# Editing a nanobody against TnpV

The target is the TnpV protein from Actinomycetes: MEGMTMNQFGADAEKHWKGIRAEEYALIEDPTRYFTELGERIAAEIERRTNEQERQQKAGQSEDFMANLAGLNNVAMTVRDDVMREMAFTEPGTTM

The starting nanobody, numbered sequentially along its chain: EVKLVESGGGLVQPGGSLRLSCAASGFPFSLATMAWYRQTPGKQRDLVADIIIIGLTNYGDSVKGRFTISRDNTKNTVYLQMNSLKPEDTAVYYCTASRNPLPRSPDDYDSWGQGTQVTVSS

A model of the two together, with the target as the first chain:
Amino acid sequence: MEGMTMNQFGADAEKHWKGIRAEEYALIEDPTRYFTELGERIAAEIERRTNEQERQQKAGQSEDFMANLAGLNNVAMTVRDDVMREMAFTEPGTTM
Amino acid sequence: EVKLVESGGGLVQPGGSLRLSCAASGFPFSLATMAWYRQTPGKQRDLVADIIIIGLTNYGDSVKGRFTISRDNTKNTVYLQMNSLKPEDTAVYYCTASRNPLPRSPDDYDSWGQGTQVTVSS
């Protein structure tokens, strides 16, 4: 059984917080666990948004296989960028 | 000392809307996962929604598409916008907070509010 490892999203978030949000980073009791779990939550959110947008895409384009395939790939790339931007660039005091 | 104070509950007709607020103090709010749970008599507390930062939210299946959780880190406040309310949404709603970005059960939450009653009845 392999131990849990930090995914790329957690690693990117930790690097960003260490460099830009150092005071907040210092408040985290167990950074490795925190960012391992945050990385998993980011991955789950990307999957959730991708699945939802793919469902909407397929409902609107059921007859063109190649256009549907291209649209699904573009959705996945766009969702990943949006989630990472939201996580990486949201300041702690920012109103949502 | 950690404090969580809910407000905004009340009586509303089916199809109506309510907005719950939870004012928080005593911990680093921006690092916390904030959540709303609800409980009906005789049942365990159920997750309604949680949020760690903008865009990272999770919802219980029965409220997806109808409820929206949000947070204002400048006011240390979390909100629950409740639309298209149904009689089965009647419950005590609790605000809670966790230091863990991926809480898996009520036991992963460190502090709980007193609760606010929401009643949906014709």

All structures and binding outcomes here are computed predictions, not laboratory measurements.

## Contacts across the CDR loops

Trial 1 gives the starting binder, our template, arginine in place of both Leu31 and Ile54. Leu31 rests on target Trp17 and Leu27, with a backbone hydrogen bond to Tyr34; Ile54 meets target Thr90 and Met96. Does the binder become less sticky?

Prediction: Yes, far less sticky. No reliable bound arrangement emerges, perhaps because long, charged side chains suit these largely nonpolar contacts poorly.

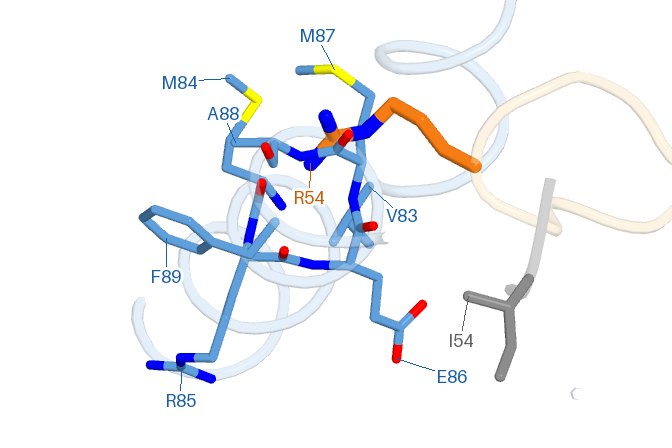
Arginine in place of Ile54, overlaid on the template's pose near target Glu86 and Met87, with the old side chain gray, the new orange and the target blue. The close-ups each come from a single predicted structure, whose polar contacts are dashed; the text follows the consensus of the predictions, so the two can differ.

Trial 2 puts serine in place of Thr57, which grazes target Arg41 and Glu45, and lysine in place of Arg104, which forms a salt bridge with target Glu37. Is this likely to make the binder stickier?

Prediction: No, likely less sticky. Its placement becomes uncertain, and the contacts do not explain why such mild edits hurt.

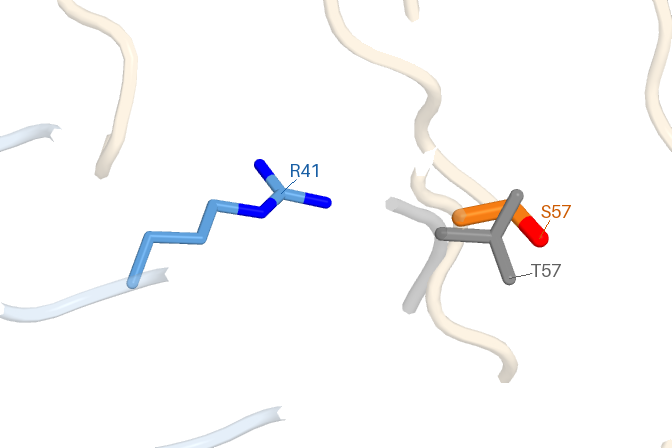
Serine in place of Thr57, beside target Arg41.

Trial 3 tries glutamine in place of Leu56 and tyrosine in place of Pro101. Leu56 lies against target Glu45, Pro101 against target Tyr34, Glu37 and Leu38, and both backbones hydrogen-bond to target Arg41. Would this compromise the binder's hold?

Prediction: Yes, likely severely. No convincing complex forms. Tyrosine may be too bulky for proline's seat on the target helix, though glutamine could share the blame.

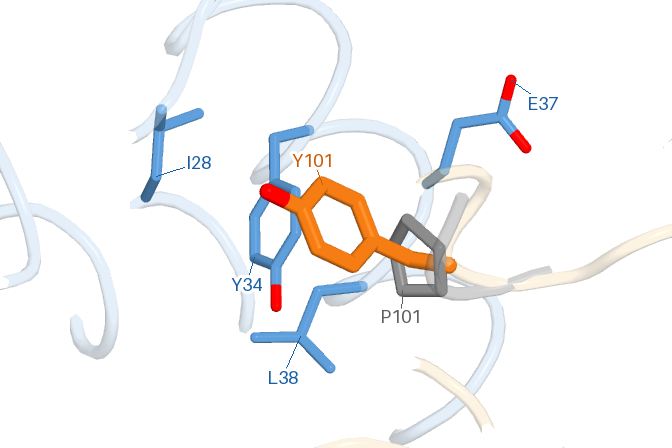
Tyrosine in place of Pro101, overlaid on the template's pose near target Tyr34, Glu37 and Leu38.

Trial 4 has glutamate in place of Ile52, which leans on target Arg41, and lysine in place of Arg104, the partner of target Glu37. What is your verdict: tighter, looser or the same?

Prediction: Looser. The pose is unresolved, so offering target Arg41 an opposite charge is evidently not enough. Trial 2 shares the lysine, but neither trial isolates it.

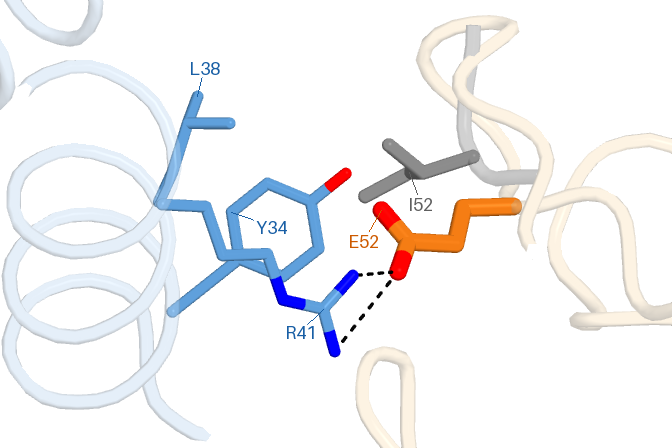
Glutamate in place of Ile52, near target Tyr34, Leu38 and Arg41.

## CDR3, CDR2 and the target helix around Arg41

Trial 5 places glutamate in place of Arg99, which forms a salt bridge with target Glu29, and serine in place of Pro101, which sits on target Tyr34, Glu37 and Leu38. Is this a gain, a loss or neutral for binding?

Prediction: Gain, and both edits enter the template. Ser101 hydrogen-bonds to the backbone of target Tyr34, while its own backbone bonds to target Glu37 and Arg41. Binder Ile52, Leu56 and Leu102 pick up contacts with target Leu38, Ile42 and Glu37, respectively. These may outweigh two apparent costs: Glu99 faces the like charge of target Glu29, and binder Arg104 loses its salt bridge.

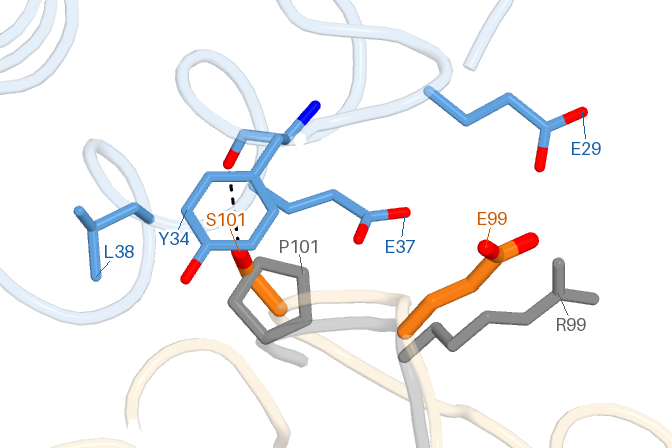
Serine in place of Pro101 and glutamate in place of Arg99, with target Glu29, Tyr34, Glu37 and Leu38.

Trial 6 uses glutamate in place of Asn58, which brushes target Arg41, and glutamine in place of Asn100, which brushes target Arg33 and Glu37. Does the binder lose stickiness?

Prediction: Yes, a great deal. It finds no dependable position, a result these faint contacts do not explain.

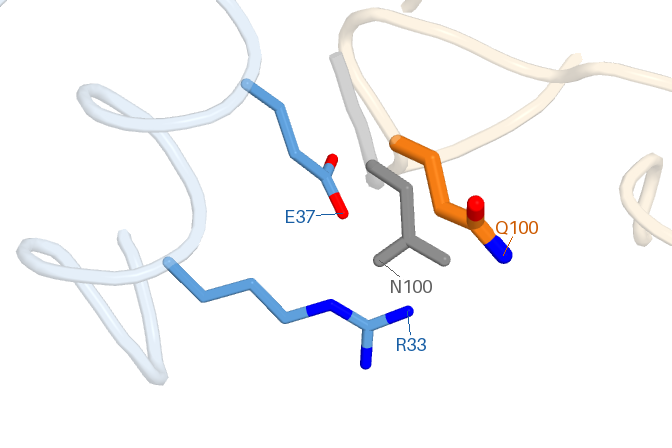
Glutamine in place of Asn100, near target Arg33 and Glu37.

Trial 7 brings tryptophan in place of Ile52, which touches target Leu38 and Arg41, and serine in place of Ile53, which touches target Met87. Is a stickier binder likely?

Prediction: No, likely much less sticky. The complex is poorly defined. Tryptophan may crowd the helix, and polar serine may be a poor neighbor for methionine.

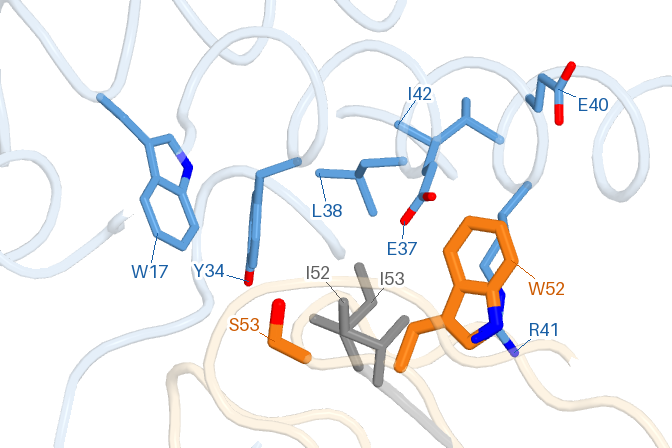
Tryptophan in place of Ile52 and serine in place of Ile53, overlaid on the template's pose near target Trp17, Leu38 and Arg41.

Trial 8 sets asparagine in place of Ile53, beside target Met87, and isoleucine in place of Leu102, which lies across target Glu37 and Arg41 and bonds to Glu37 through its backbone. Would the hold suffer?

Prediction: Yes, probably badly. No trustworthy pose remains. Asparagine makes a nonpolar contact polar, while isoleucine branches nearer the backbone than leucine and may fit differently.

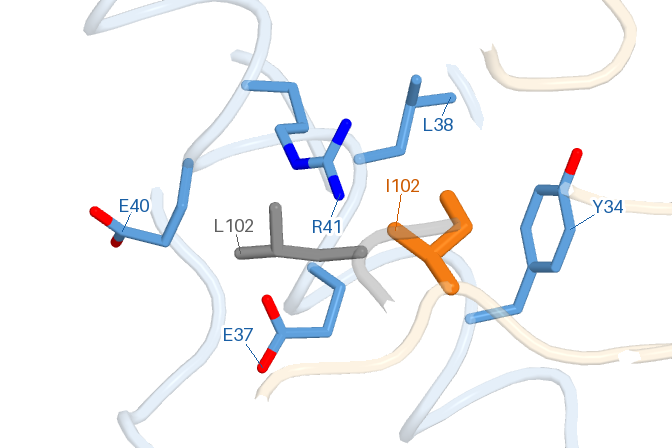
Isoleucine in place of Leu102, near target Glu37, Glu40 and Arg41.

Trial 9 takes glutamine in place of Asp50, the salt-bridge partner of target Arg41, and arginine in place of Leu102, which covers target Glu37 and Arg41. Tighter, looser or the same?

Prediction: Far looser, with no clear docking position. Removing a negative charge and adding a positive one plausibly makes the binder's surface repel target Arg41.

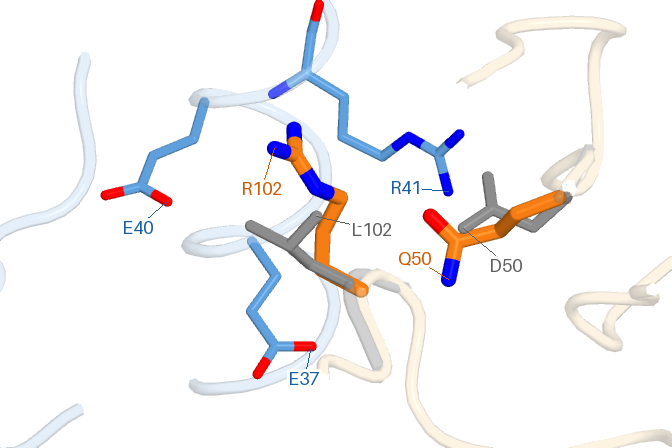
Arginine in place of Leu102 and glutamine in place of Asp50, overlaid on the template's pose near target Glu37, Glu40 and Arg41.

## Around target Tyr34 and Glu37

Trial 10 puts tyrosine in place of both Leu31 and Ser101. Leu31 nestles among target Trp17, Leu27 and Ile28, and both residues hydrogen-bond to target Tyr34. Would you label this gain, loss or neutral?

Prediction: A large loss. The binder cannot be placed with confidence, perhaps because one or both sites lack room for an aromatic ring.

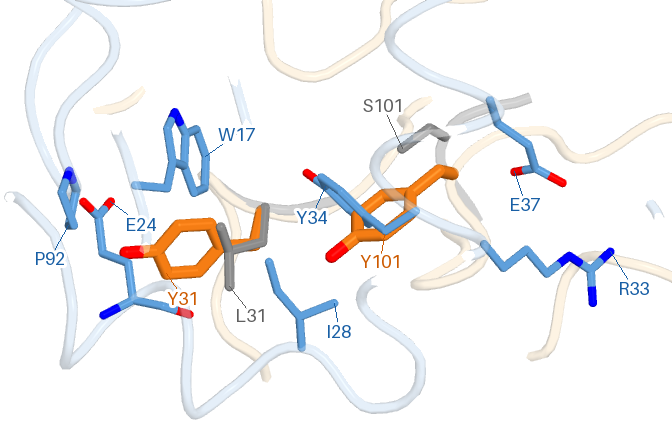
Tyrosine in place of Ser101 and Leu31, overlaid on the template's pose near target Trp17, Ile28, Tyr34 and Glu37.

Trial 11 tries aspartate in place of Leu56, which contacts target Arg41, Ile42 and Glu45, and asparagine in place of Ser101, which abuts target Glu37 and Leu38. Does the binder become less sticky?

Prediction: Yes, much less, and its pose is in doubt. Aspartate may forfeit nonpolar packing and repel target Glu45, while asparagine may not reproduce serine's hydrogen bond.

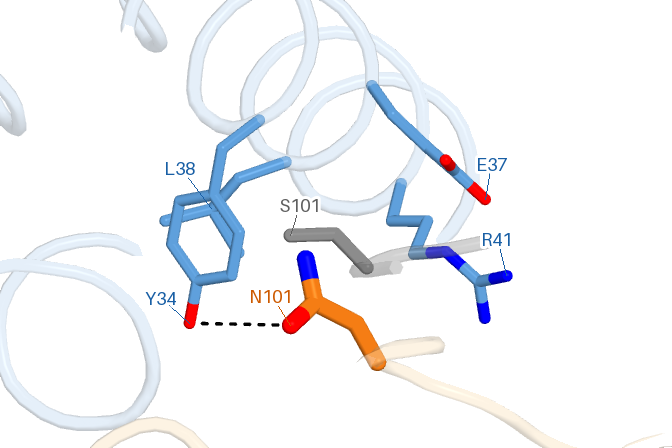
Asparagine in place of Ser101, among target Tyr34, Glu37, Leu38 and Arg41.

Trial 12 has tryptophan in place of Asn100, which skims target Arg33 and Glu37, and lysine in place of Leu102, which rests on target Glu37 and Arg41. Is this likely to add stickiness?

Prediction: No, likely less sticky. The binder docks differently, with Trp100 against target Glu54, Arg55, Lys58 and Leu72, and Lys102 against target Glu47. These new contacts apparently do not make up for the original fit.

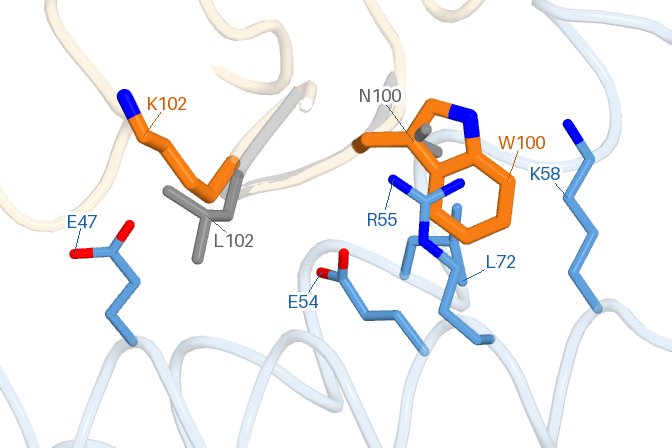
Tryptophan in place of Asn100 and lysine in place of Leu102, with the template overlaid on the new pose near target Glu47, Glu54, Arg55, Lys58 and Leu72.

Trial 13 uses glutamine in place of Leu31, next to target Trp17, Leu27 and Ile28, and aspartate in place of Ser101, next to target Glu37 and Leu38. Would this compromise the hold?

Prediction: Yes, likely by a wide margin. No credible arrangement appears. Glutamine brings polarity to a hydrophobic patch and aspartate brings a like charge toward target Glu37; either could be responsible.

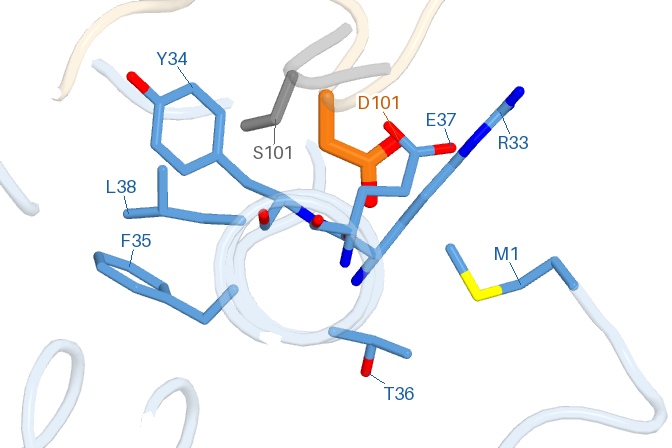
Aspartate in place of Ser101, overlaid on the template's pose near target Tyr34, Glu37 and Leu38.

Trial 14 sets glutamine in place of Ile53, which meets target Met87, and histidine in place of Leu102, which meets target Glu37 and Arg41. Is the verdict tighter, looser or the same?

Prediction: Much looser. The binding mode is unclear. Both edits trade hydrocarbon for polar groups, which may weaken packing.

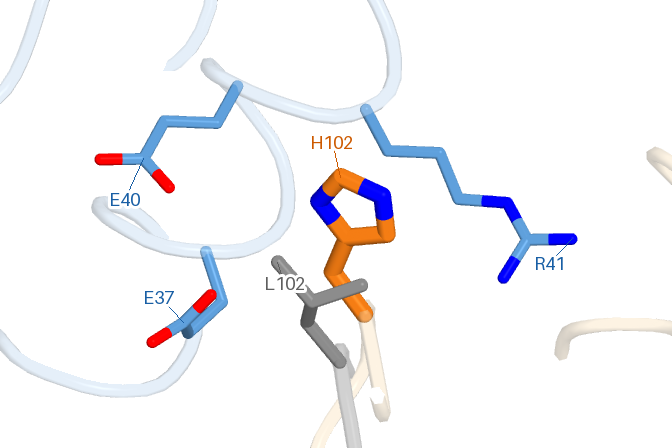
Histidine in place of Leu102, near target Glu37, Glu40 and Arg41.

## CDR2 and its neighboring loops

Trial 15 brings valine in place of Ile52, which touches target Leu38 and Arg41, and histidine in place of Ser101, which bonds to target Tyr34. Gain, loss or neutral?

Prediction: A large loss, without a reliable pose. Valine may fall short of the helix, while histidine may overfill the space at binder position 101.

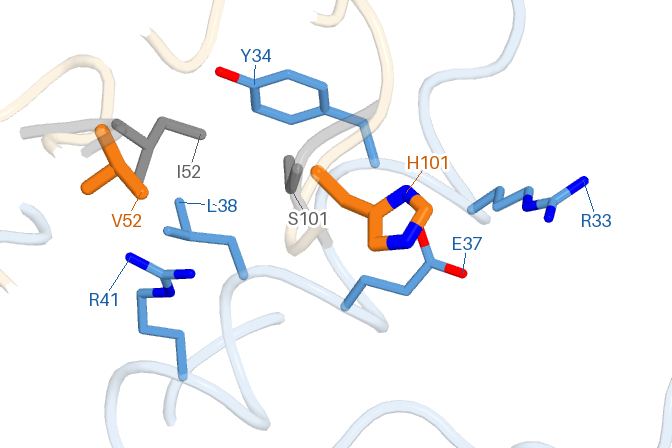
Histidine in place of Ser101 and valine in place of Ile52, near target Tyr34, Glu37, Leu38 and Arg41.

Trial 16 puts alanine in place of Gly55, in light contact with target Glu45, Arg49 and Glu86, and glycine in place of Ser101, the partner of target Tyr34. Does stickiness fall?

Prediction: Yes, sharply, and the complex becomes uncertain. Glycine lacks serine's hydroxyl and may loosen CDR3, while alanine may hinder a CDR2 turn that needs glycine's flexibility.

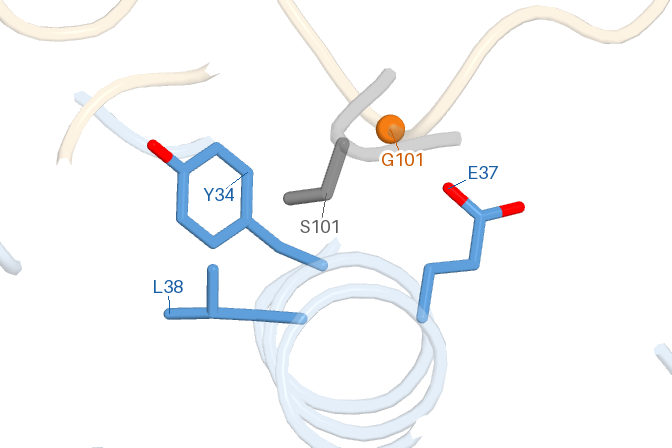
Glycine in place of Ser101, overlaid on the template's pose near target Tyr34, Glu37 and Leu38.

Trial 17 tries arginine in place of Ser30, which just reaches target Glu24 and Pro92, and valine in place of Ile52, which lies on target Leu38 and Arg41. Is the binder likely to be stickier?

Prediction: No, likely far less sticky, with no settled placement. Arginine may be too large despite the nearby glutamate, or the shorter valine may lose packing.

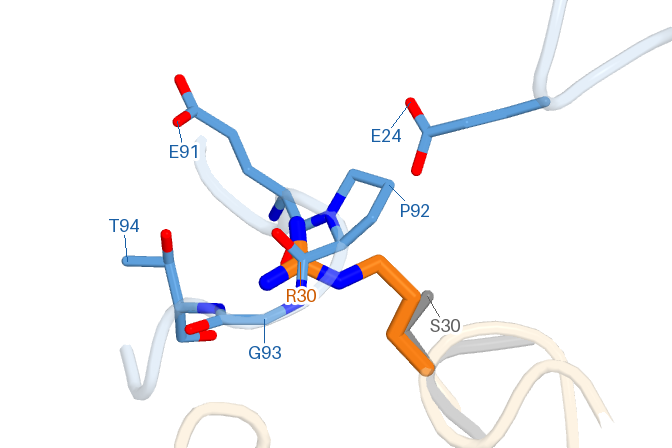
Arginine in place of Ser30, overlaid on the template's pose near target Glu24, Glu91 and Pro92.

Trial 18 has alanine in place of Ile53, which contacts target Met87, and proline in place of Ser101, which hydrogen-bonds to target Tyr34, Glu37 and Arg41. Would this compromise the hold?

Prediction: Unlikely; the hold probably tightens, and both edits enter the template. The pose shifts. Pro101 again sits on target Tyr34, Glu37 and Leu38, and Ala53 only grazes target Trp17, Tyr34, Thr90 and Met96. Binder Ile54 now reaches target Leu38, Ile42 and Met87, although binder Ile52 leaves target Leu38 and binder Leu56 loses its bond to target Arg41. Alanine may leave room for CDR2 to resettle, but its effect cannot be separated from proline's.

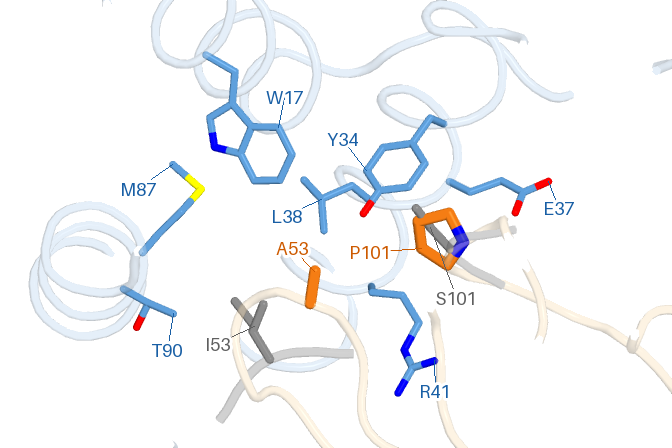
Proline in place of Ser101 and alanine in place of Ile53, with target Trp17, Tyr34, Leu38, Met87 and Thr90.

## The interface as a whole

The best design comes from trial 18: EVKLVESGGGLVQPGGSLRLSCAASGFPFSLATMAWYRQTPGKQRDLVADIIAIGLTNYGDSVKGRFTISRDNTKNTVYLQMNSLKPEDTAVYYCTASENPLPRSPDDYDSWGQGTQVTVSS

It differs from the start by alanine in place of Ile53 and glutamate in place of Arg99. Its predicted binding is far better, with moderate confidence in the modelled interface.

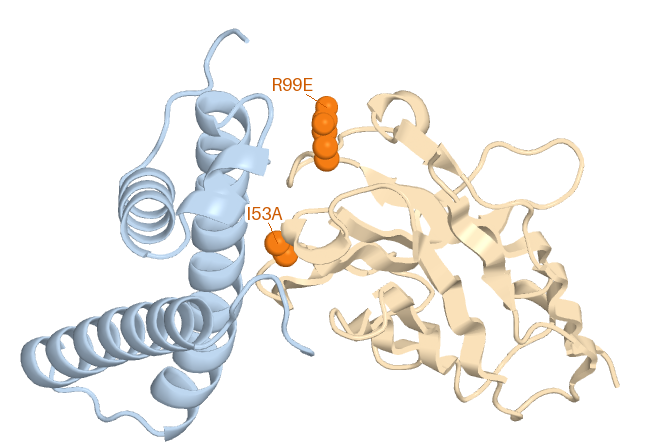
The whole complex, with the target pale blue, the binder pale orange and the changed side chains, Ala53 and Glu99, as orange spheres.

Because every trial pairs two edits, preferences at single positions are inferences. The predictions favor medium-sized hydrophobic side chains in the binder: Leu31 on target Trp17, Leu27 and Ile28; Ile54 on target Leu38, Ile42 and Met87; and Leu56 on target Ile42 and Glu45. They also favor surrounding target Arg41 with a salt bridge from binder Asp50, packing from binder Ile52 and Leu102, and a backbone hydrogen bond from binder position 101. Binder framework residues Arg71, Asp72 and Asn73 add contacts with the target's tail.

On the binder, proline or serine appears to suit position 101, and small, nonpolar alanine position 53. The salt bridges from positions 99 and 104 seem dispensable. The predictions disfavor variants with aromatic rings at 31, 52 or 101, with asparagine, aspartate or glycine at 101, or with polar or charged replacements for the hydrophobic residues that carry the interface.